Designing a nanobody against a RelE/ParE family toxin

A glutamate on a helix of the target reaches into a cluster of nanobody side chains, collecting hydrogen bonds and a salt bridge. The target is a RelE/ParE family toxin from a type II toxin-antitoxin system of Brevundimonas. All structures and outcomes here come from computation, and none is measured.

Target: MTRVIWSAGARAELKKAYDYIAVENPAAAERTVARIEAAAEFVARRNIGRIGRRRGTFEKSVIGTRYILIYTRDEGLGETRIVTVLHSSRDYGR

Starting nanobody: EVQLVESGGGVVQPGGSLRLSCVASRITFGISAMAWYRQTPGNQRDWLATIFRTGLLGYADSVKGRFTVSRDNAKNTVYLQMNSLRPEDTALYYCRDPLYDYWGQGTLVTVSS

Folding the sequences together gives this model.
Amino acid sequence: MTRVIWSAGARAELKKAYDYIAVENPAAAERTVARIEAAAEFVARRNIGRIGRRRGTFEKSVIGTRYILIYTRDEGLGETRIVTVLHSSRDYGR
Amino acid sequence: EVQLVESGGGVVQPGGSLRLSCVASRITFGISAMAWYRQTPGNQRDWLATIFRTGLLGYADSVKGRFTVSRDNAKNTVYLQMNSLRPEDTALYYCRDPLYDYWGQGTLVTVSS
Repeated sequence: MTRVIWSAGARAELKKAYDYIAVENPAAAERTVARIEAAAEFVARRNIGRIGRRRGTFEKSVIGTRYILIYTRDEGLGETRIVTVLHSSRDYGR
Repeated sequence: EVQLVESGGGVVQPGGSLRLSCVASRITFGISAMAWYRQTPGNQRDWLATIFRTGLLGYADSVKGRFTVSRDNAKNTVYLQMNSLRPEDTALYYCRDPLYDYWGQGTLVTVSS
């Protein structure tokens, strides 16, 4: 239960997050993306997220950031797939 | 406690190339993210490049196109390939783990004729 797979969409969202933050604060962009990646590794080892809004997904708020991982788990294959990464204030509440 | 050790610094002529290495030890699950910085006397450390676990890359404008960062997870090593070196690239070069804010001791690069 340790393999993390980042979807193409999730990778694109990571790049957007990095680029957005790095305009003003490259060090903060580094920390934020590193924390998002670390959170993905943690949920792969222990499913500590909550049941997500979309059927079949889980959500985990990334501690120390305004980002949320949206992911699925395949217990039979031992895989955790990161579907997307959302910014809680920009992507939330519509 | 993670230890980071840079190597590969030296003296090169303008237009030359060097490859720096950052070896991480005392880590449990490999390198997550690693950044390269450099510092000249009397100045703050300047960010150069970062490579993330997903393969996402970031470069400072001052080195984009000339420097390339890469990683070898089997060796717990991150590399900085520096090409088309200029005298202003002379500095002490550091690697940094941005997640836990660990720094190496630095490796000196001197670019002069």

Numbering is sequential along each chain, not an antibody scheme. That glutamate, target E30, meets binder Y37 and W47 in the framework, T50 in CDR2 and R96 in CDR3. CDR2 also covers target Y18, V33 and E37. Mutations are always in the binder, and each candidate is compared with the reference, the best design so far, initially this one.

What do L56H and L99Y do to binding? Prediction: they impair it greatly. Binder L56 in CDR2 lies against target K15 and Y18, and L99 in CDR3 against A34 and R35. With rings replacing both leucines, no reliable pose emerges, so neither can be singled out.

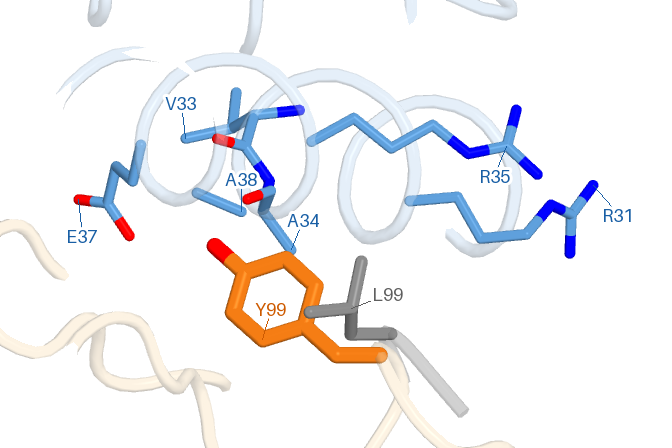
L99Y laid onto the earlier pose near target A34, R35 and A38, with the old side chain gray, the new one orange and target residues blue. These views use one predicted model apiece and draw its polar contacts as dashes; the text goes by what most predictions agree on, which may be fewer bonds.

What's the effect of T54M and L99G? Prediction: strongly negative. The complex cannot be modelled with confidence. Binder T54 in CDR2 nestles against target W6 and L14 and hydrogen-bonds to E37. Methionine lacks its hydroxyl, while glycine removes the side chain at 99; either could matter.

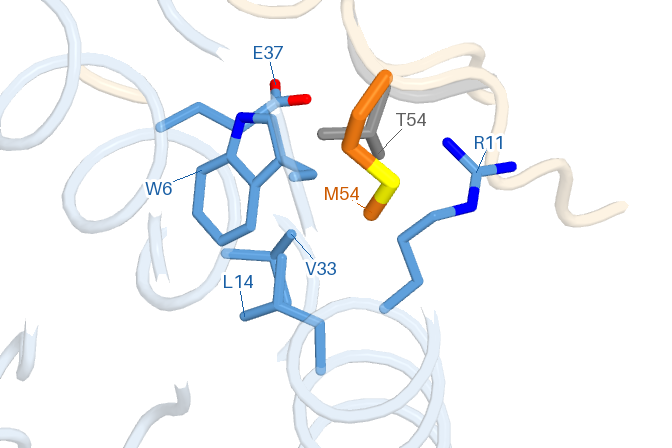
T54M near target W6, R11, L14 and E37.

Is the A35Q, R53G candidate affinity-enhancing, affinity-reducing or neutral? Prediction: sharply affinity-reducing. Binder Q35 in CDR1 hydrogen-bonds to target E30, which alanine only grazes, but Y37, W47 and R96 lose their polar links to it. The newcomer may displace better partners. In CDR2, G53 keeps the backbone bond to target E37 and drops E41.

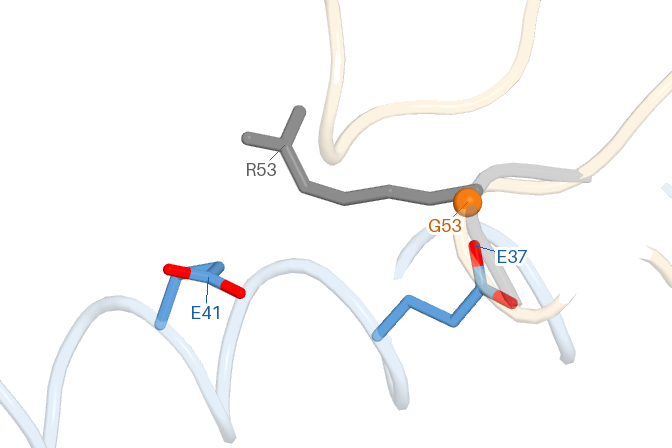
R53G beside target E37 and E41.

What's the likely effect of T50I and P98T? Prediction: a loss in binding. Isoleucine still touches target E30 but cannot hydrogen-bond, and binder Y37's bond goes too. In CDR3, threonine only brushes the glutamate that proline rests against.

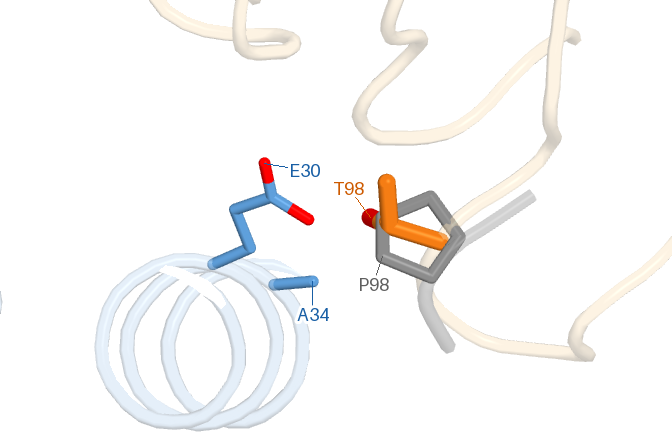
P98T near target E30 and A34.

How do F52Y and T54L change binding? Prediction: they weaken it severely, leaving no dependable pose. Binder F52 in CDR2 sits among target Y18, E30, V33 and E37, where an added hydroxyl may not fit. Leucine, meanwhile, removes the hydroxyl at 54.

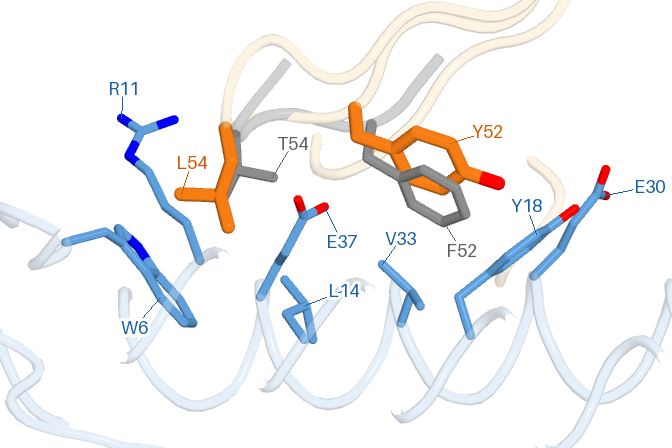
T54L and F52Y among target W6, L14, Y18, V33 and E37.

Are F29T and R53A positive or negative for binding? Prediction: positive. Position 29 in CDR1 gives up its contact with target R45. Binder A53 loses target E41 but keeps the backbone bond to E37 and settles against that residue. These contacts don't clearly explain the gain. Both mutations enter the reference.

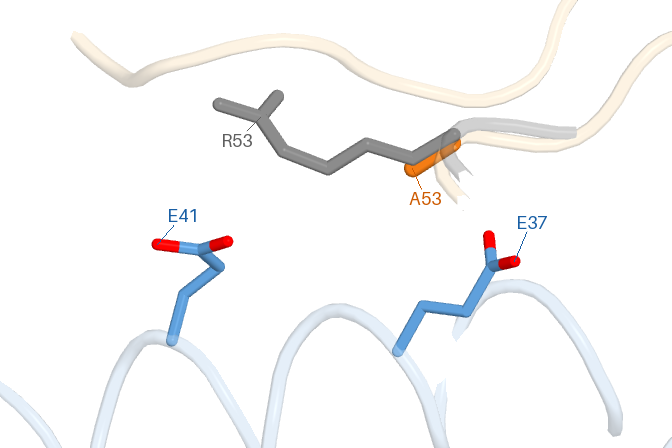
R53A beside target E37 and E41.

How would you classify F52M with P98A? Prediction: strongly affinity-reducing. Binder M52 retains target E30, V33 and E37 but loses Y18, while A98 still touches E30. Losing an aromatic partner for Y18 could be costly, as could losing proline's rigidity.

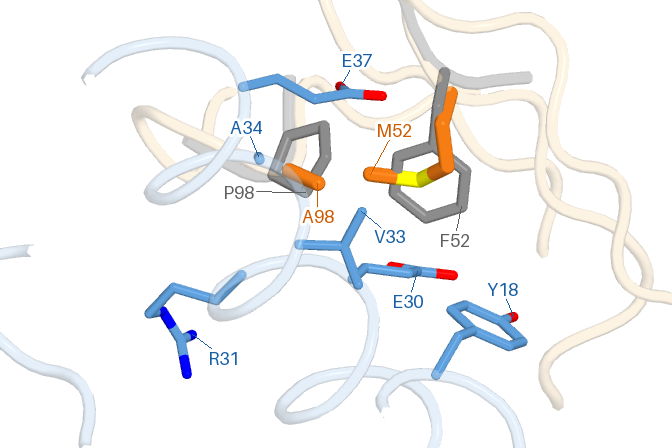
F52M and P98A near target Y18, E30, V33 and A34.

What should we expect from L56I and L99G? Prediction: a large loss, with no trustworthy pose. Isoleucine changes the branching beside target K15 and Y18, and glycine leaves no side chain to cover A34 and R35. Both candidates containing G99 fare badly, though neither isolates it.

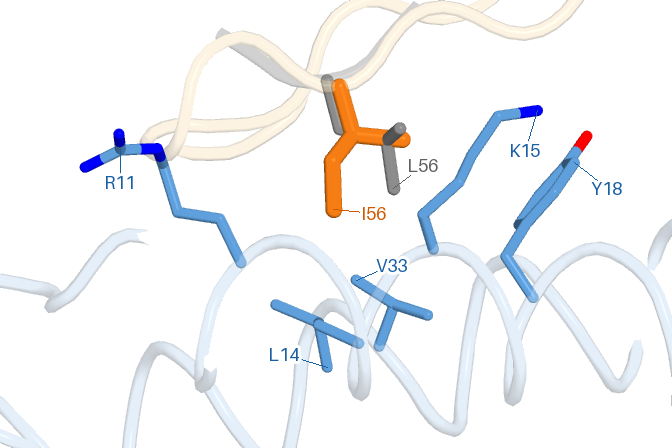
L56I near target K15 and Y18.

What do T50F and G58A do to binding? Prediction: they enhance it. Binder F50 trades a hydrogen bond to target E30 for contact spanning Y18, E30 and V33. A58 in CDR2 meets Y18, which glycine hardly reaches. Binder F52 shifts from target E30 and E37 toward L14, while A35 and Y37 close against E30. Better nonpolar coverage plausibly outweighs the lost bond. This becomes the reference, in which binder L56 lies against target R11.

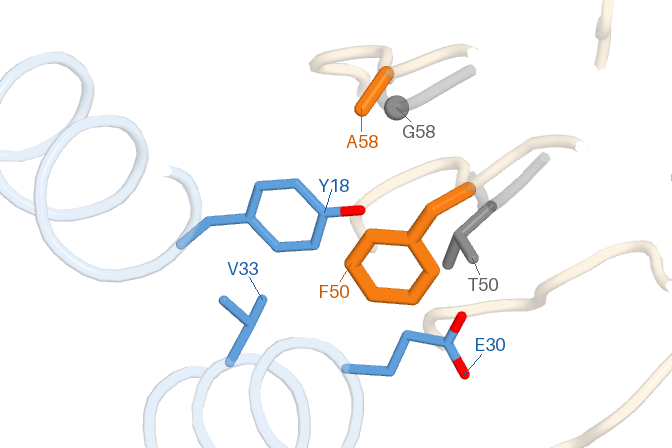
T50F and G58A beside target Y18, E30 and V33.

What's the effect of L56Q and P98N? Prediction: very negative. Binder Q56 keeps the contact with target R11, and N98 adds a hydrogen bond to E30 and touches R31. However, binder R96 loses its bond to the backbone of target A27. The new bond may not repay the cost of burying polar groups.

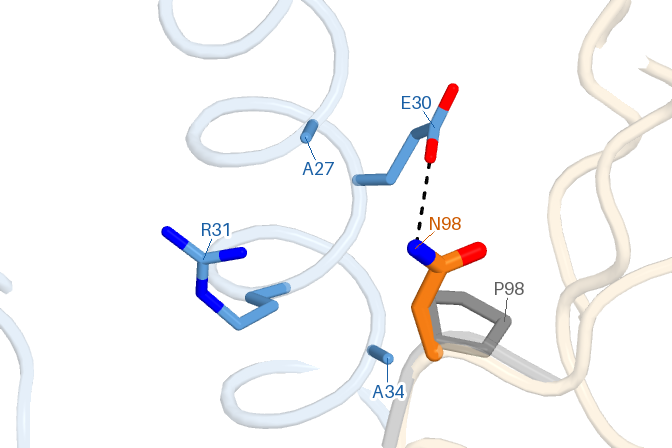
P98N near target A27, E30 and R31.

Does F52I with P98K enhance affinity, reduce it or neither? Prediction: it reduces affinity greatly. Binder I52 reaches target E37 but loses K15 and Y18. K98 forms a salt bridge with target E30, yet binder A35 and Y37 let go of it. An attractive charge pair does not rescue this candidate.

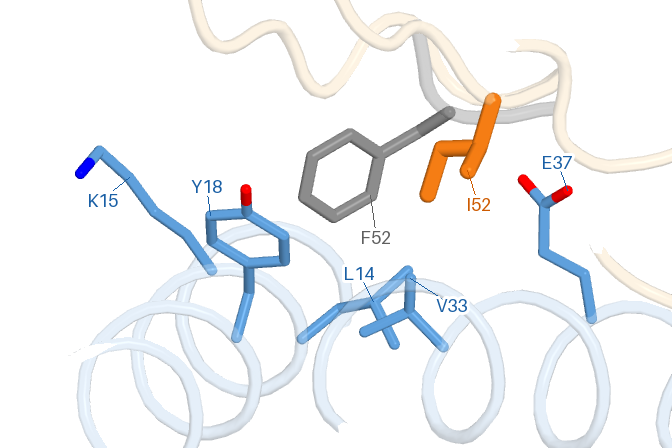
F52I among target L14, K15, Y18, V33 and E37.

What's likely to follow from F52N and L57D? Prediction: a steep loss in binding. Binder N52 hydrogen-bonds to target E37 but abandons L14, K15 and Y18, and T54 loses a bond to E37. In CDR2, D57 finds no lasting partner where leucine skims target K15. A small amide seems a poor substitute for the ring at 52.

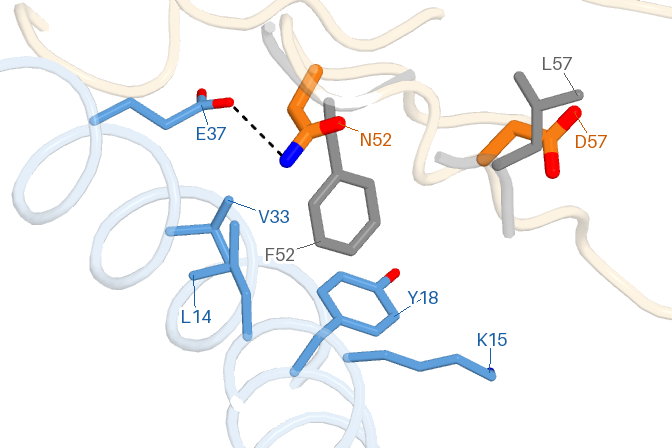
F52N and L57D near target L14, K15, Y18 and E37.

How do A53K and T54N affect binding? Prediction: they impair it badly. Lysine keeps alanine's contacts with target E37 without adding a salt bridge. Asparagine preserves the backbone bonds to target R11 and E37 but loses threonine's side-chain bond to E37, a possible cause. Binder R96 also releases target A27.

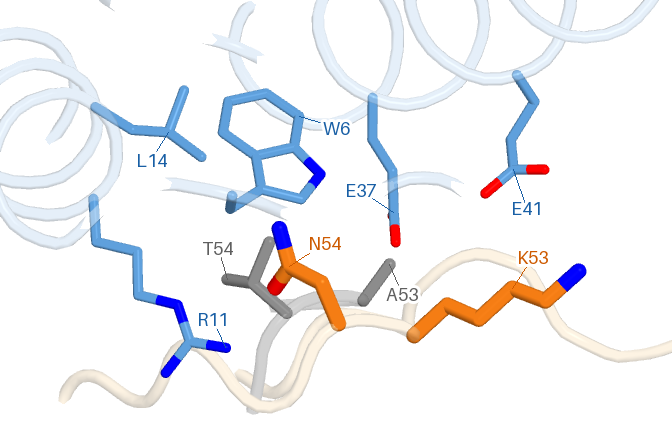
T54N and A53K near target W6, R11, E37 and E41.

Which way do F50Y and L56F move binding? Prediction: in a strongly negative direction. Binder Y50 hydrogen-bonds to the backbone of target E30 but loses V33, and F56 adds K15 to its R11 contact. Binder R96's bond to target A27 disappears. The hydroxyl or the bulkier residue at 56 may nudge the nanobody out of place.

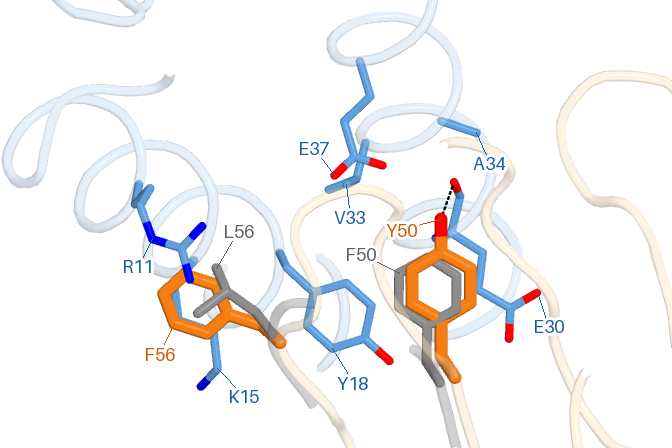
F50Y and L56F near target R11, K15, Y18, E30 and V33.

How does F50T with P98A rate for affinity? Prediction: affinity-reducing. Restoring binder T50 recovers its hydrogen bond to target E30 but surrenders Y18 and V33, and binder F52 slides back. This supports the value of phenylalanine at 50, although A98, still touching E30, may share the blame.

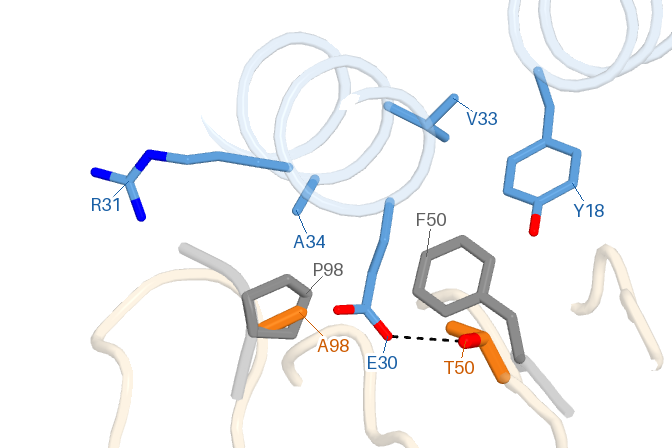
F50T and P98A near target Y18, E30, V33 and A34.

What's the likely effect of L56M and L99Y? Prediction: a gain in binding. Binder M56 extends from target R11 to L14 and K15, perhaps because its flexible chain can follow the helix. Y99 covers target A34, R35 and A38, as leucine does in the reference. Both are kept. L99Y also appears in the poorly rated L56H candidate, so its partner mutation or the surrounding design evidently matters.

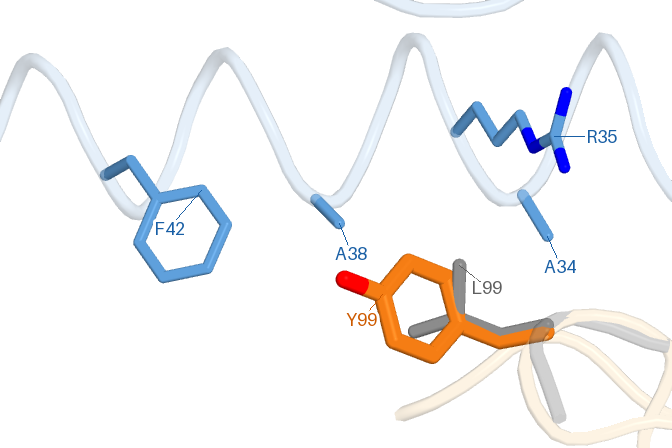
L99Y against target A34, R35 and A38.

This candidate is the best overall, carrying F29T, T50F, R53A, L56M, G58A and L99Y. Its interface is modelled confidently, and it is predicted to bind far better than the start.

Final nanobody: EVQLVESGGGVVQPGGSLRLSCVASRITTGISAMAWYRQTPGNQRDWLAFIFATGMLAYADSVKGRFTVSRDNAKNTVYLQMNSLRPEDTALYYCRDPYYDYWGQGTLVTVSS

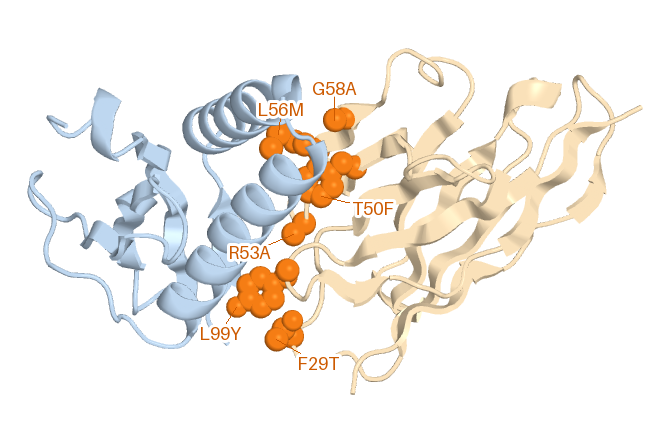
The final complex, with the target pale blue, the binder pale orange and side chains that differ from the start as orange spheres.

So what does this target want? Since mutations come in pairs, individual preferences are inferences. The predictions favor keeping binder Y37, W47 and R96 as the polar partners of target E30, with small A35 and rigid P98 alongside. Over target L14, Y18 and V33 they favor nonpolar coverage, from phenylalanines at binder 50 and 52 and alanine at 58.

At target E37, they favor a compact alanine at binder 53 and threonine at 54, supplying backbone bonds and a hydroxyl. Flexible methionine at binder 56 suits target R11, L14 and K15, and a substantial side chain at 99, leucine or tyrosine, covers A34, R35 and A38. The contacts with target E41 and R45 appear dispensable.

The predictions disfavor candidates that replace binder F52, T54 or P98, put glycine at 99, or crowd target E30 with new polar partners at the expense of existing contacts.